# Redesigning a nanobody against an integron gene cassette protein

The target, a bacterial integron gene cassette protein or possibly one domain of it: MLHNNKSKTRKHMDPIQEYVSSVMKHAKLADLPDDLRSGIQDQLTVLAYRRIGVLVVTELGEKNSGEFMQLIERNPAEMDHVAINEFLTKHIDRFDVKLQEALGSLAADFIQKLHGAVR

The starting binder, a nanobody of 119 residues: EVQLVESGGGLVQPGGSLRLSCAASGRSISTYSVGWFRQAPGQEREFVALIEGSDGSTDYSDSAKGRFTISRDNAKNTVYLQMNSLKPEDTGVYFCAAKYIFFNSFAYWGQGTQVTVSS

Predicted structure:
Amino acid sequence: MLHNNKSKTRKHMDPIQEYVSSVMKHAKLADLPDDLRSGIQDQLTVLAYRRIGVLVVTELGEKNSGEFMQLIERNPAEMDHVAINEFLTKHIDRFDVKLQEALGSLAADFIQKLHGAVR
Amino acid sequence: EVQLVESGGGLVQPGGSLRLSCAASGRSISTYSVGWFRQAPGQEREFVALIEGSDGSTDYSDSAKGRFTISRDNAKNTVYLQMNSLKPEDTGVYFCAAKYIFFNSFAYWGQGTQVTVSS
């Protein structure tokens, strides 16, 4: 039995960082200089959270929005992505589909604009 | 968002062939990765084949390799599953499913088409 000095747990990448990493790879932007690459990643991250925020505000009613804000504020320093995902999935009809549409269309638009820019 | 409609199912003898079609509307099929899944009565839905939206590469389950071919016709906005050398264990409802290329889960599903392989 071979024992290597490896971490006992895999690092968790939050779902938005996984999305951003995937978009960067598909757009062939992973090899850019570090400052340009991280600037693009930051912009895409901001746009992704904005799209999710609009989705959540649009789909939750006033009561559910209040409960959601209490969930977020309970541990602001250690965001519980599992609890947040469970809450949104429970209270937003077809949340997985709506989330994929919001972020999928964002990625498609982002890549189109990037390829349309002259470099 | 994309809507998917399957067709081409039917009754066929063992060793026979069928071609399933997945017609897309609402958005170009080229925006998505598209897969075929099947479900026999009392069984969980299982993966059959995938065609990636990014580069058109394909993937197959072990049971489909060598017998089934997935393909895409962008002009007709349609994905096909050619099924050859059919066996009774291929019997089930076949579903077409789509996802944006940046996601792992399929969000868009058709209603399914019945395939029955029986002598």
């Amino acid at each position: 039995m071979l024992h290597n000095n490896k971490s006992k747990t895999r690092k968790h990448m939050d779902p938005i960082q996984e999305y951003v990493s995937s978009v960067m790879k598909h757009a062939k932007l992973a090899d850019l200089p570090d400052d340009l690459r991280s600037g693009i990643q930051d912009q895409l991250t901001v746009l992704a959270y904005r799209r999710i925020g609009v989705l959540v505000v649009t789909e939750l009613g006033e009561k559910n929005s209040g409960e959601f804000m209490q969930l977020i504020e309970r541990n602001p320093a250690e965001m519980d992505h599992v609890a947040i995902n469970e809450f949104l999935t429970k209270h937003i009809d077809r949340f997985d589909v709506k989330l994929q549409e919001a972020l999928g269309s964002l990625a498609a638009d982002f890549i189109q604009k990037l390829h349309g820019a002259v470099r | 968002e994309v809507q998917l409609v399957e067709s081409g199912g039917g009754l066929v003898q063992p060793g026979g062939s069928l071609r399933l079609s997945c017609a897309a509307s609402g958005r170009s099929i080229s925006t998505y990765s598209v897969g075929w899944f099947r479900q026999a009565p009392g069984q969980e839905r299982e993966f059959v084949a995938l065609i990636e939206g990014s580069d058109g590469s394909t993937d197959y389950s072990d049971s489909a390799k060598g017998r089934f071919t997935i393909s895409r016709d962008n002009a007709k906005n349609t994905v096909y599953l050619q099924m050859n050398s059919l066996k009774p264990e291929d019997t089930g409802v076949y579903f077409c499913a789509a996802k944006y290329i940046f996601f792992n889960s399929f969000a868009y599903w058709g209603q399914g088409t019945q395939v029955t392989v029986s002598s």

Residues are numbered sequentially along each chain, with no antibody numbering scheme. The site lay on the target's helices and included one stretch from Y19 to H26 and another from V97 to Q112. The nanobody initially met it mostly through its CDR3 loop, along with R27 in CDR1 and E1 in the framework. Both chains have residues numbered near 100, so it helps to watch which chain is meant.

Nothing was measured in a laboratory: the structures are predictions, and each substitution was judged by computation. Every round began from the running best and was compared with it.

## 1. T31Y

The first substitution replaced T31 in CDR1, which had no steady contact with the target, with tyrosine. The variant ranked better and became the running best. The binder shifted its pose, and both Y31 and R27 now lay against target A108. The longer, aromatic side chain probably reached a patch of helix that threonine could not.

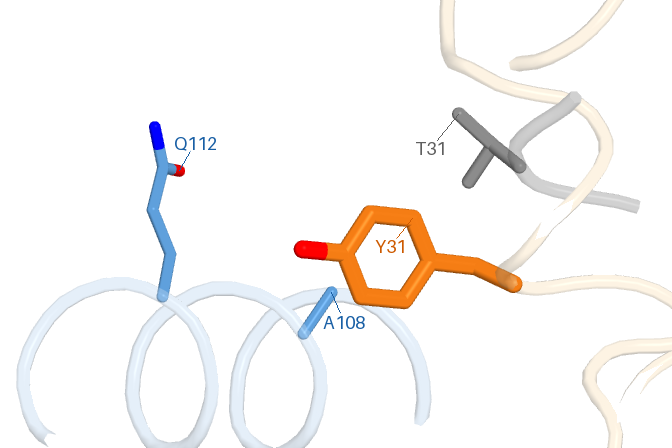
T31Y near target A108 and Q112, with the old side chain in gray, the new one in orange and target residues in blue. These views use one predicted model apiece and draw its polar contacts as dashes; only those that persist from model to model count as bonds in the text.

## 2. L50Q and F103Y

L50 in CDR2 made no consistent contact, whereas F103 in CDR3 rested against target Y19, Q100 and L103. Changing them to glutamine and tyrosine was predicted to impair binding severely, and the pair was dropped. The model could no longer place the binder with confidence. A hydroxyl at 103 may fit poorly in that largely nonpolar spot, but L50Q could also have disturbed the nanobody itself.

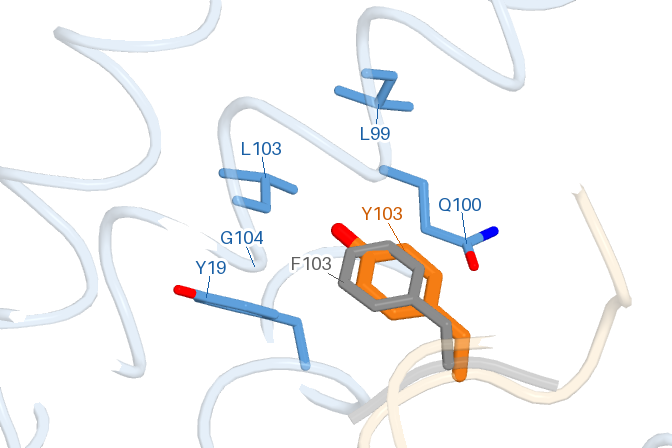
F103Y with target Y19, L99, Q100, L103 and G104.

## 3. K99R and I101V

Two conservative substitutions came together in CDR3, where K99 grazed target Q100 and I101 leaned on target H26. This design scored above the running best and replaced it. The pose moved, yet R99 still only brushed Q100 and V101 still met H26. These contacts do not explain the gain, and neither substitution can be credited alone.

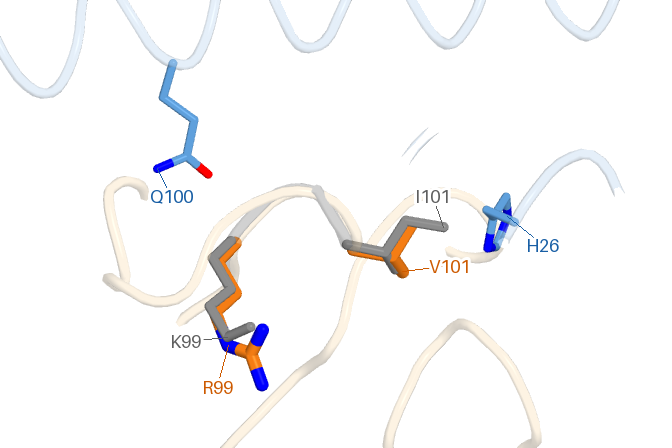
K99R and I101V with target Q100 and H26.

## 4. F102L

Binder F102 bridged both stretches of the site, touching target Y19, S22, V23, H26, A107 and I111. With leucine there, the design ranked worse and was set aside.

L102 kept only S22, V23 and H26. Binder F103 also lost target Y19, and binder A107 lost target Q100. A new salt bridge from R27 to target E101 and hydrogen bonds from Y31 to target D109 and Q112 did not compensate. Leucine seems to have covered less of this surface while offering no new interaction of its own.

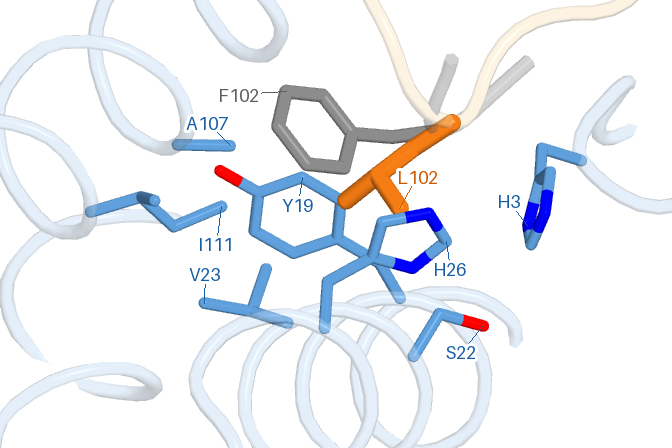
F102L among target Y19, S22, V23, H26, A107 and I111.

## 5. R27K

R27 in CDR1 was only in light contact with target E101, S105, A108 and D109. Its replacement by lysine was predicted to be very damaging, so arginine stayed. No reliable pose emerged, although the positive charge was preserved. Arginine's reach and broad guanidinium group may matter near these acidic residues, but such faint contacts hardly account for so large an effect.

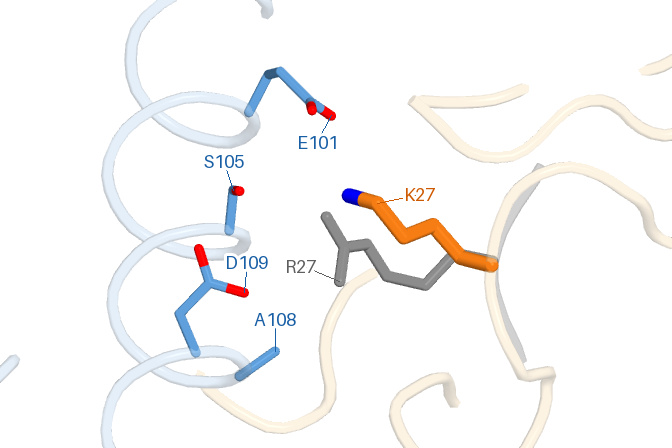
R27K beside target E101, S105, A108 and D109.

## 6. Y100P

Binder Y100 in CDR3 lay along target Q100, E101 and G104, with a backbone hydrogen bond to Q100 and another hydrogen bond to E101. Proline in its place scored far below the running best and was discarded. The binder's placement became uncertain. Proline lacks a backbone NH and restricts a loop's shape, so it plausibly upset the main-chain geometry at this contact.

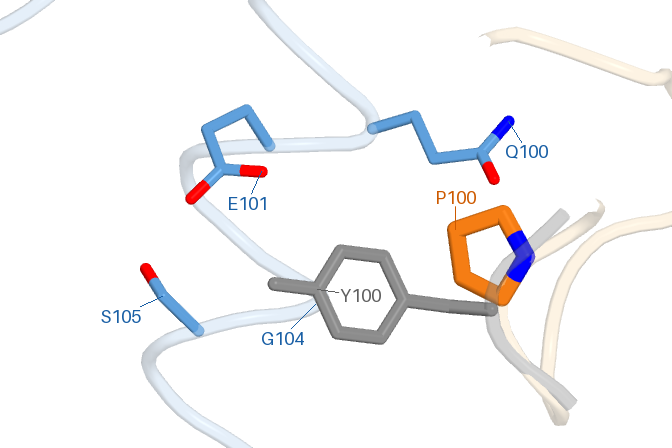
Y100P, overlaid on the earlier pose, with target Q100, E101, G104 and S105.

## 7. Y31D

This round returned to binder Y31, which sat against target A108, and tried aspartate. The result ranked worse, and tyrosine was retained. Like the original threonine, D31 made no lasting contact. It was probably too short to reach, and its negative charge would be little help near target D109.

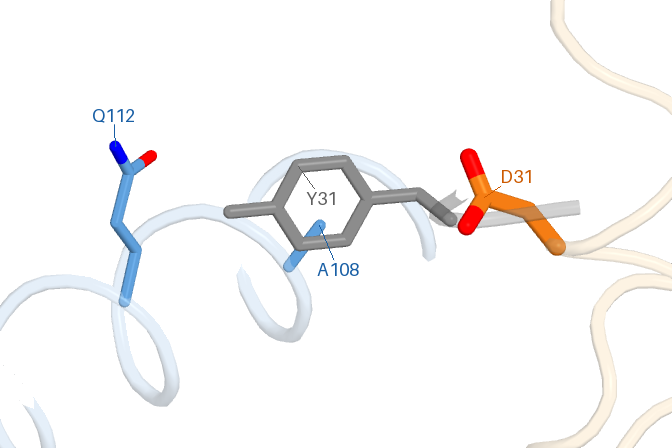
Y31D near target A108 and Q112.

## 8. Y100Q and Y108H

Binder Y100 and Y108 both formed hydrogen bonds to target E101, and Y100 also touched target Q100 and G104. They became glutamine and histidine, respectively. Predicted binding suffered greatly, and the running best stood. There was no trustworthy pose to inspect. Altering two partners of E101 at once may have been too much, though this round alone could not apportion the blame.

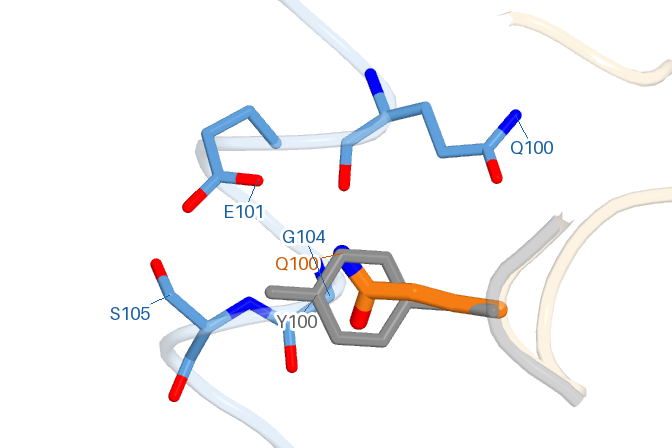
Y100Q, overlaid on the earlier pose, with target Q100, E101, G104 and S105.

## 9. R27S

Serine was next tried in place of binder R27, which skimmed target E101, S105, A108 and D109. It ranked far worse and was not kept. As with lysine, the model found no convincing arrangement of the complex. That two such different replacements failed suggests a need for arginine in particular, whether for the interface or for the shape of CDR1.

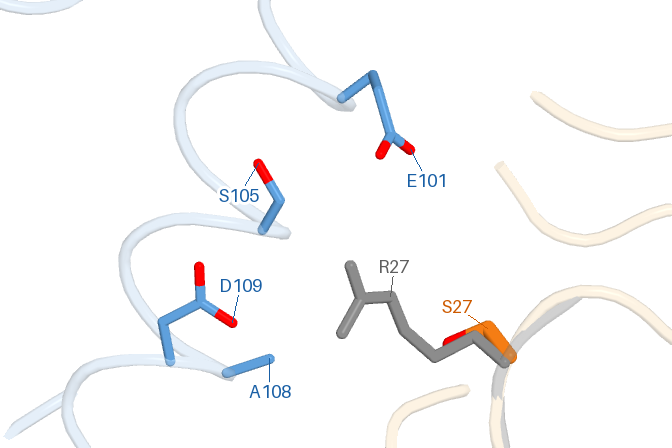
R27S, overlaid on the earlier pose, with target E101, S105, A108 and D109.

## 10. Y100W and F102T

Here binder Y100, on target Q100, E101 and G104, grew to tryptophan, while F102, spanning the two helical stretches, shrank to threonine. The pair scored far below the running best and was rejected.

The binder settled differently. W100 kept the backbone hydrogen bond to target Q100 but now lay on target Y19 and A107, and T102 touched only target E18 and Y19. Binder F103 lost Y19. Elsewhere, E1 and R27 formed polar contacts with target E101, and Y31 reached target I111. The redistributed bulk may have pulled CDR3 out of position, but the two effects cannot be separated.

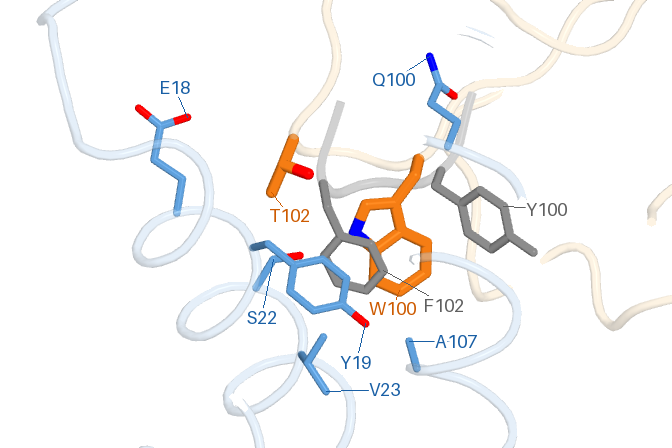
Y100W and F102T, with the old binder overlaid on the new pose, near target E18, Y19, S22, V23, Q100 and A107.

## 11. V101Y

Binder V101, whose partner was target H26, was exchanged for tyrosine. The substitution was predicted to impair binding, and valine remained. Y101 still touched H26 and gained no other partner. The contacts give no clear cause, though a large ring may be harder to accommodate here than a compact aliphatic side chain.

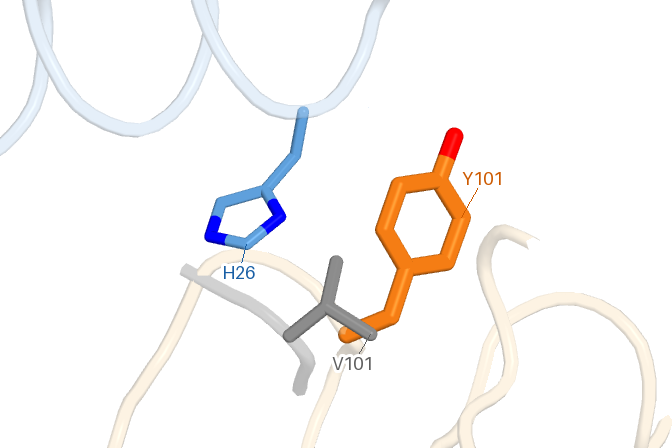
V101Y beside target H26.

## 12. Y100F and F103M

This pair removed the hydroxyl from binder Y100, a hydrogen-bond partner of target E101, and put methionine in place of F103, which touched target Y19, Q100 and L103. The design ranked far worse and went no further. Its pose was too uncertain to interpret. Both variants that altered F103 had now failed, hinting that its plain ring matters, although each carried a second substitution.

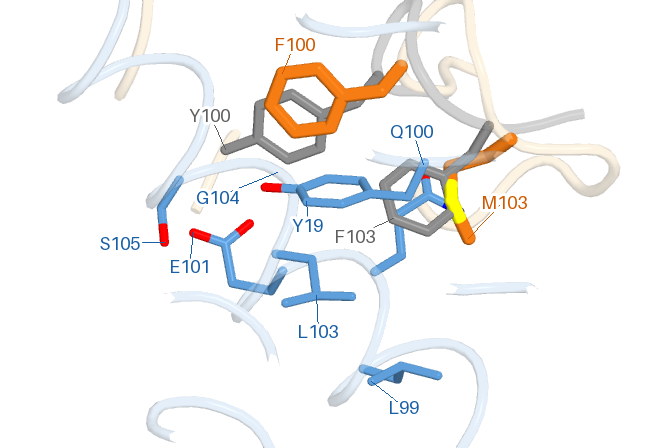
Y100F and F103M, overlaid on the earlier pose, with target Y19, Q100, E101, L103 and G104.

## 13. A107W

The binder's small A107 in CDR3 sat against target V97 and Q100. Tryptophan there was predicted to be severely damaging and was abandoned. The model gave no dependable placement. Where a methyl group already reaches the target, there is probably little room for an indole.

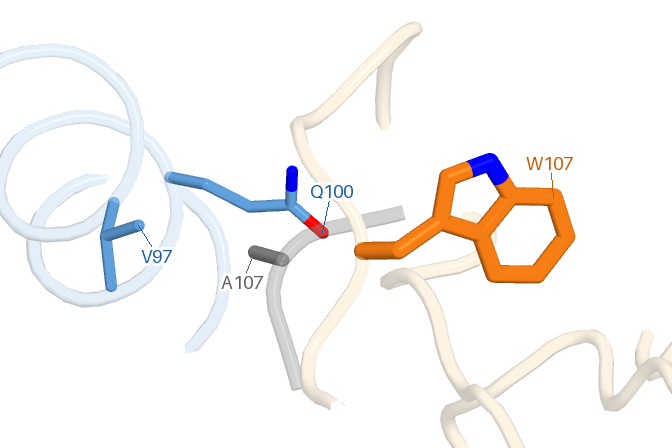
A107W, overlaid on the earlier pose, with target V97 and Q100.

## 14. Y108T

Binder Y108, hydrogen-bonded to target E101, was changed to threonine. This variant scored far below the running best, which kept its tyrosine. Again the complex could not be modelled confidently. Threonine has a hydroxyl too, but holds it close to the backbone, probably out of reach of E101. Losing the ring may also have left CDR3 less well supported.

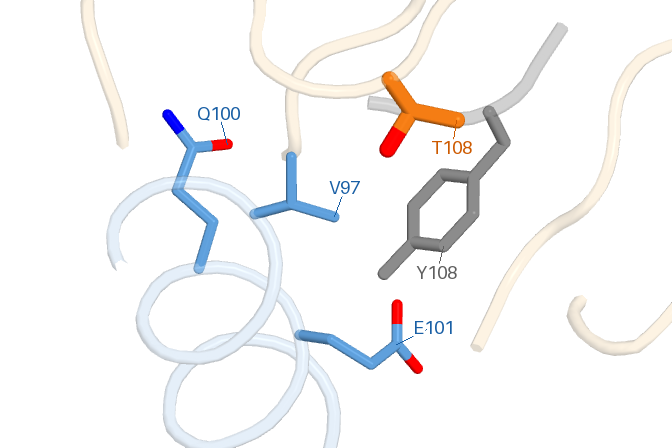
Y108T with target V97, Q100 and E101.

## 15. Y100Q

Glutamine was now tried alone in place of binder Y100, which contacted target Q100, E101 and G104. It was predicted to be tolerated, ranking about the same, and the running best did not change.

In a shifted pose, the new glutamine kept the backbone hydrogen bond to target Q100 and also bonded to that residue's backbone. Binder Y31 lost target A108, while binder E1 formed a salt bridge with target R94, binder A107 reached target D96, and Y108 met target V97. These gains may have balanced the losses. The ring at 100 was thus dispensable here, which points to Y108H, alone or in combination, as the trouble in round 8.

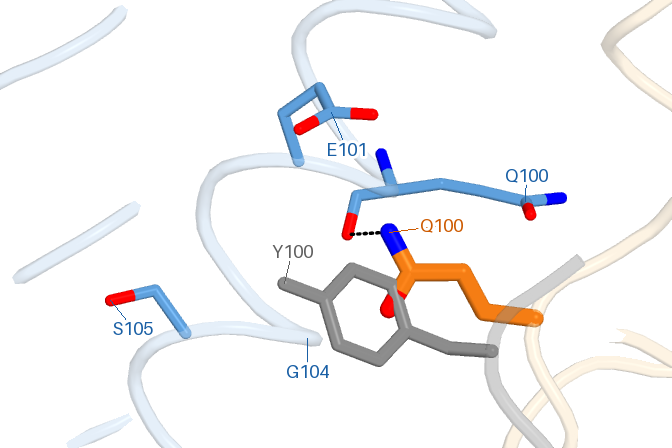
Y100Q with target Q100, E101, G104 and S105.

## 16. F102E

Binder F102 still touched target Y19, S22, V23, H26, A107 and I111 when it was replaced by negatively charged glutamate. The substitution was predicted to improve binding greatly, and this became the running best.

E102 kept contact with target Y19, S22, V23 and A107 and formed a hydrogen bond to H26. Binder Y31 picked up target I111, while binder A107 lost target Q100. Glutamate's methylene groups apparently preserved much of the packing, and its carboxylate gave the histidine a polar partner. Leucine, in round 4, could offer no such bond.

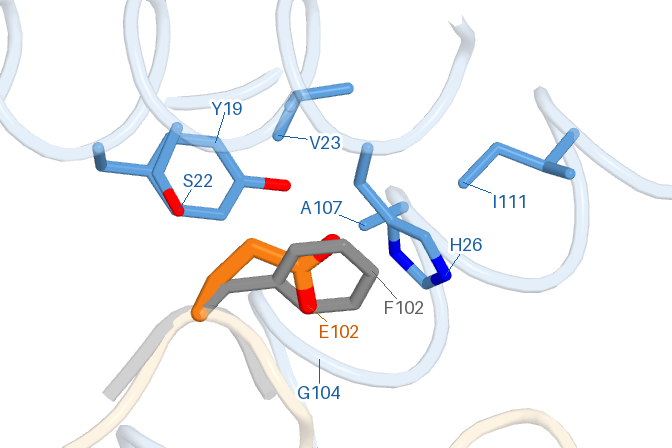
F102E among target Y19, S22, V23, H26, A107 and I111.

## 17. I29V

I29 in CDR1, which had no stable contact with the target, was shortened to valine. The design ranked level with the running best and was not adopted. V29 made no steady contact either, so the loss of one carbon probably mattered little to the interface.

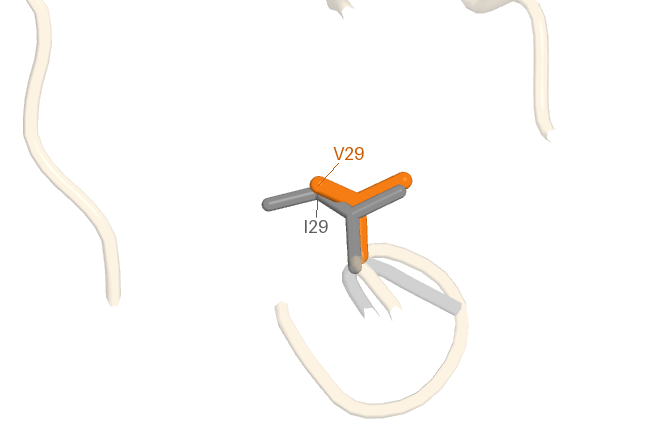
I29V, with no target residue close enough to be drawn.

## 18. R27S and Y100F

By now binder R27 lay on target A108 and formed a salt bridge with D109, while Y100 touched target Q100, E101, G104 and S105 and hydrogen-bonded to the first two. Replacing them with serine and phenylalanine ranked far worse, and both originals stayed. No credible pose was found. R27S alone had been very damaging in round 9 and could explain this result, leaving the effect of Y100F unknown.

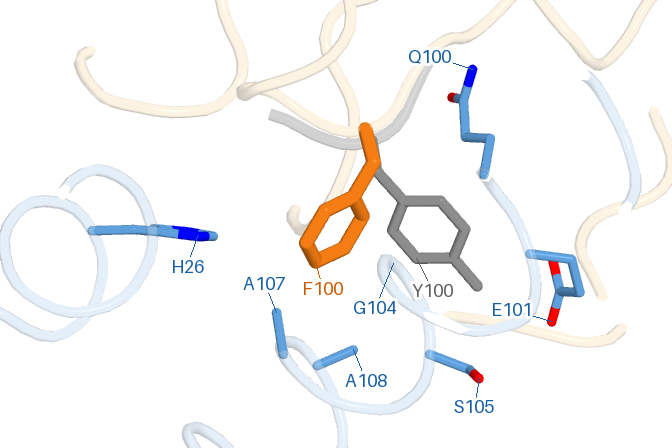
Y100F, overlaid on the earlier pose, with target Q100, E101, G104 and S105.

## 19. N104D

Binder N104 in CDR3 had no regular partner on the target and was changed to aspartate. Predicted binding was essentially unchanged, so the running best was kept. D104 likewise stayed out of steady contact, which probably explains why the added charge made so little difference.

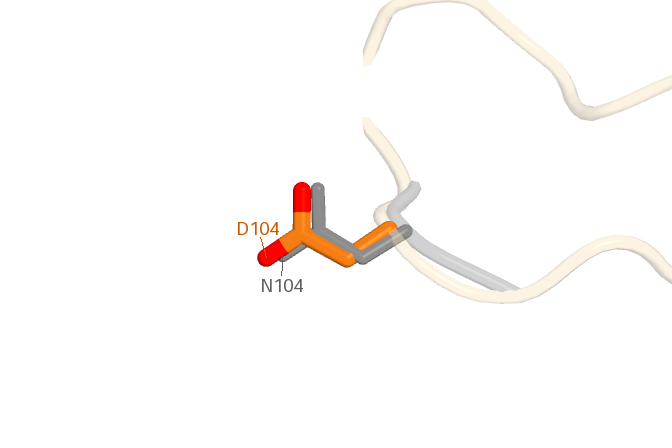
N104D, with no target residue near enough to appear.

## The final design

The best design overall came from round 16 and carried T31Y, K99R, I101V and F102E. It ranked far better than the start, and its interface was predicted with confidence, though whether it really binds remains unknown.

Its sequence: EVQLVESGGGLVQPGGSLRLSCAASGRSISYYSVGWFRQAPGQEREFVALIEGSDGSTDYSDSAKGRFTISRDNAKNTVYLQMNSLKPEDTGVYFCAARYVEFNSFAYWGQGTQVTVSS

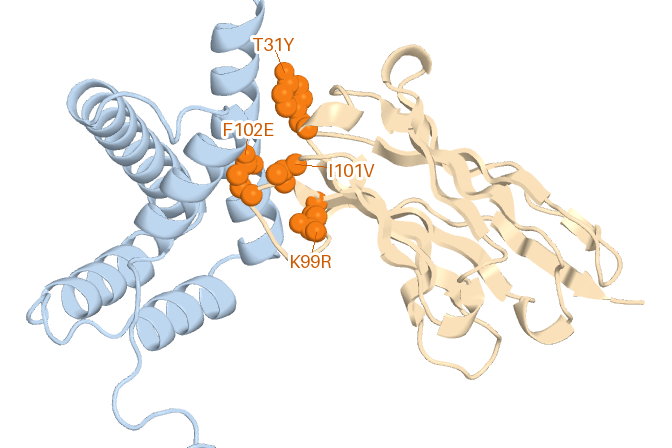
The final complex, with the target in pale blue, the binder in pale orange and the side chains that differ from the start as orange spheres.

## What this target wants from a binder

The predictions favored a CDR3 that joins the two helical stretches. At binder position 102 they preferred glutamate, which packed against target Y19, S22, V23 and A107 while hydrogen-bonding to H26. Beside it, they supported a compact aliphatic residue at 101 and, less certainly, phenylalanine at 103 against target Y19, Q100 and L103.

Target Q100 was held by backbone hydrogen bonds involving binder Y100 and S105, and target E101 by hydrogen bonds from Y100 and Y108. Tyrosine was favored at 108, whereas glutamine could stand in at 100 in the design where it was tried alone. Binder position 107 appeared to need a small side chain next to target V97. In CDR1, the predictions favored arginine at 27, near target D109, and tyrosine at 31, over target A108 and I111.

They argued against lysine or serine at binder position 27, aspartate at 31, proline at 100, leucine at 102, threonine at 108, and bulky rings at 101 or 107. Conservative substitutions at 29 and 104, which lacked steady contacts, made little predicted difference.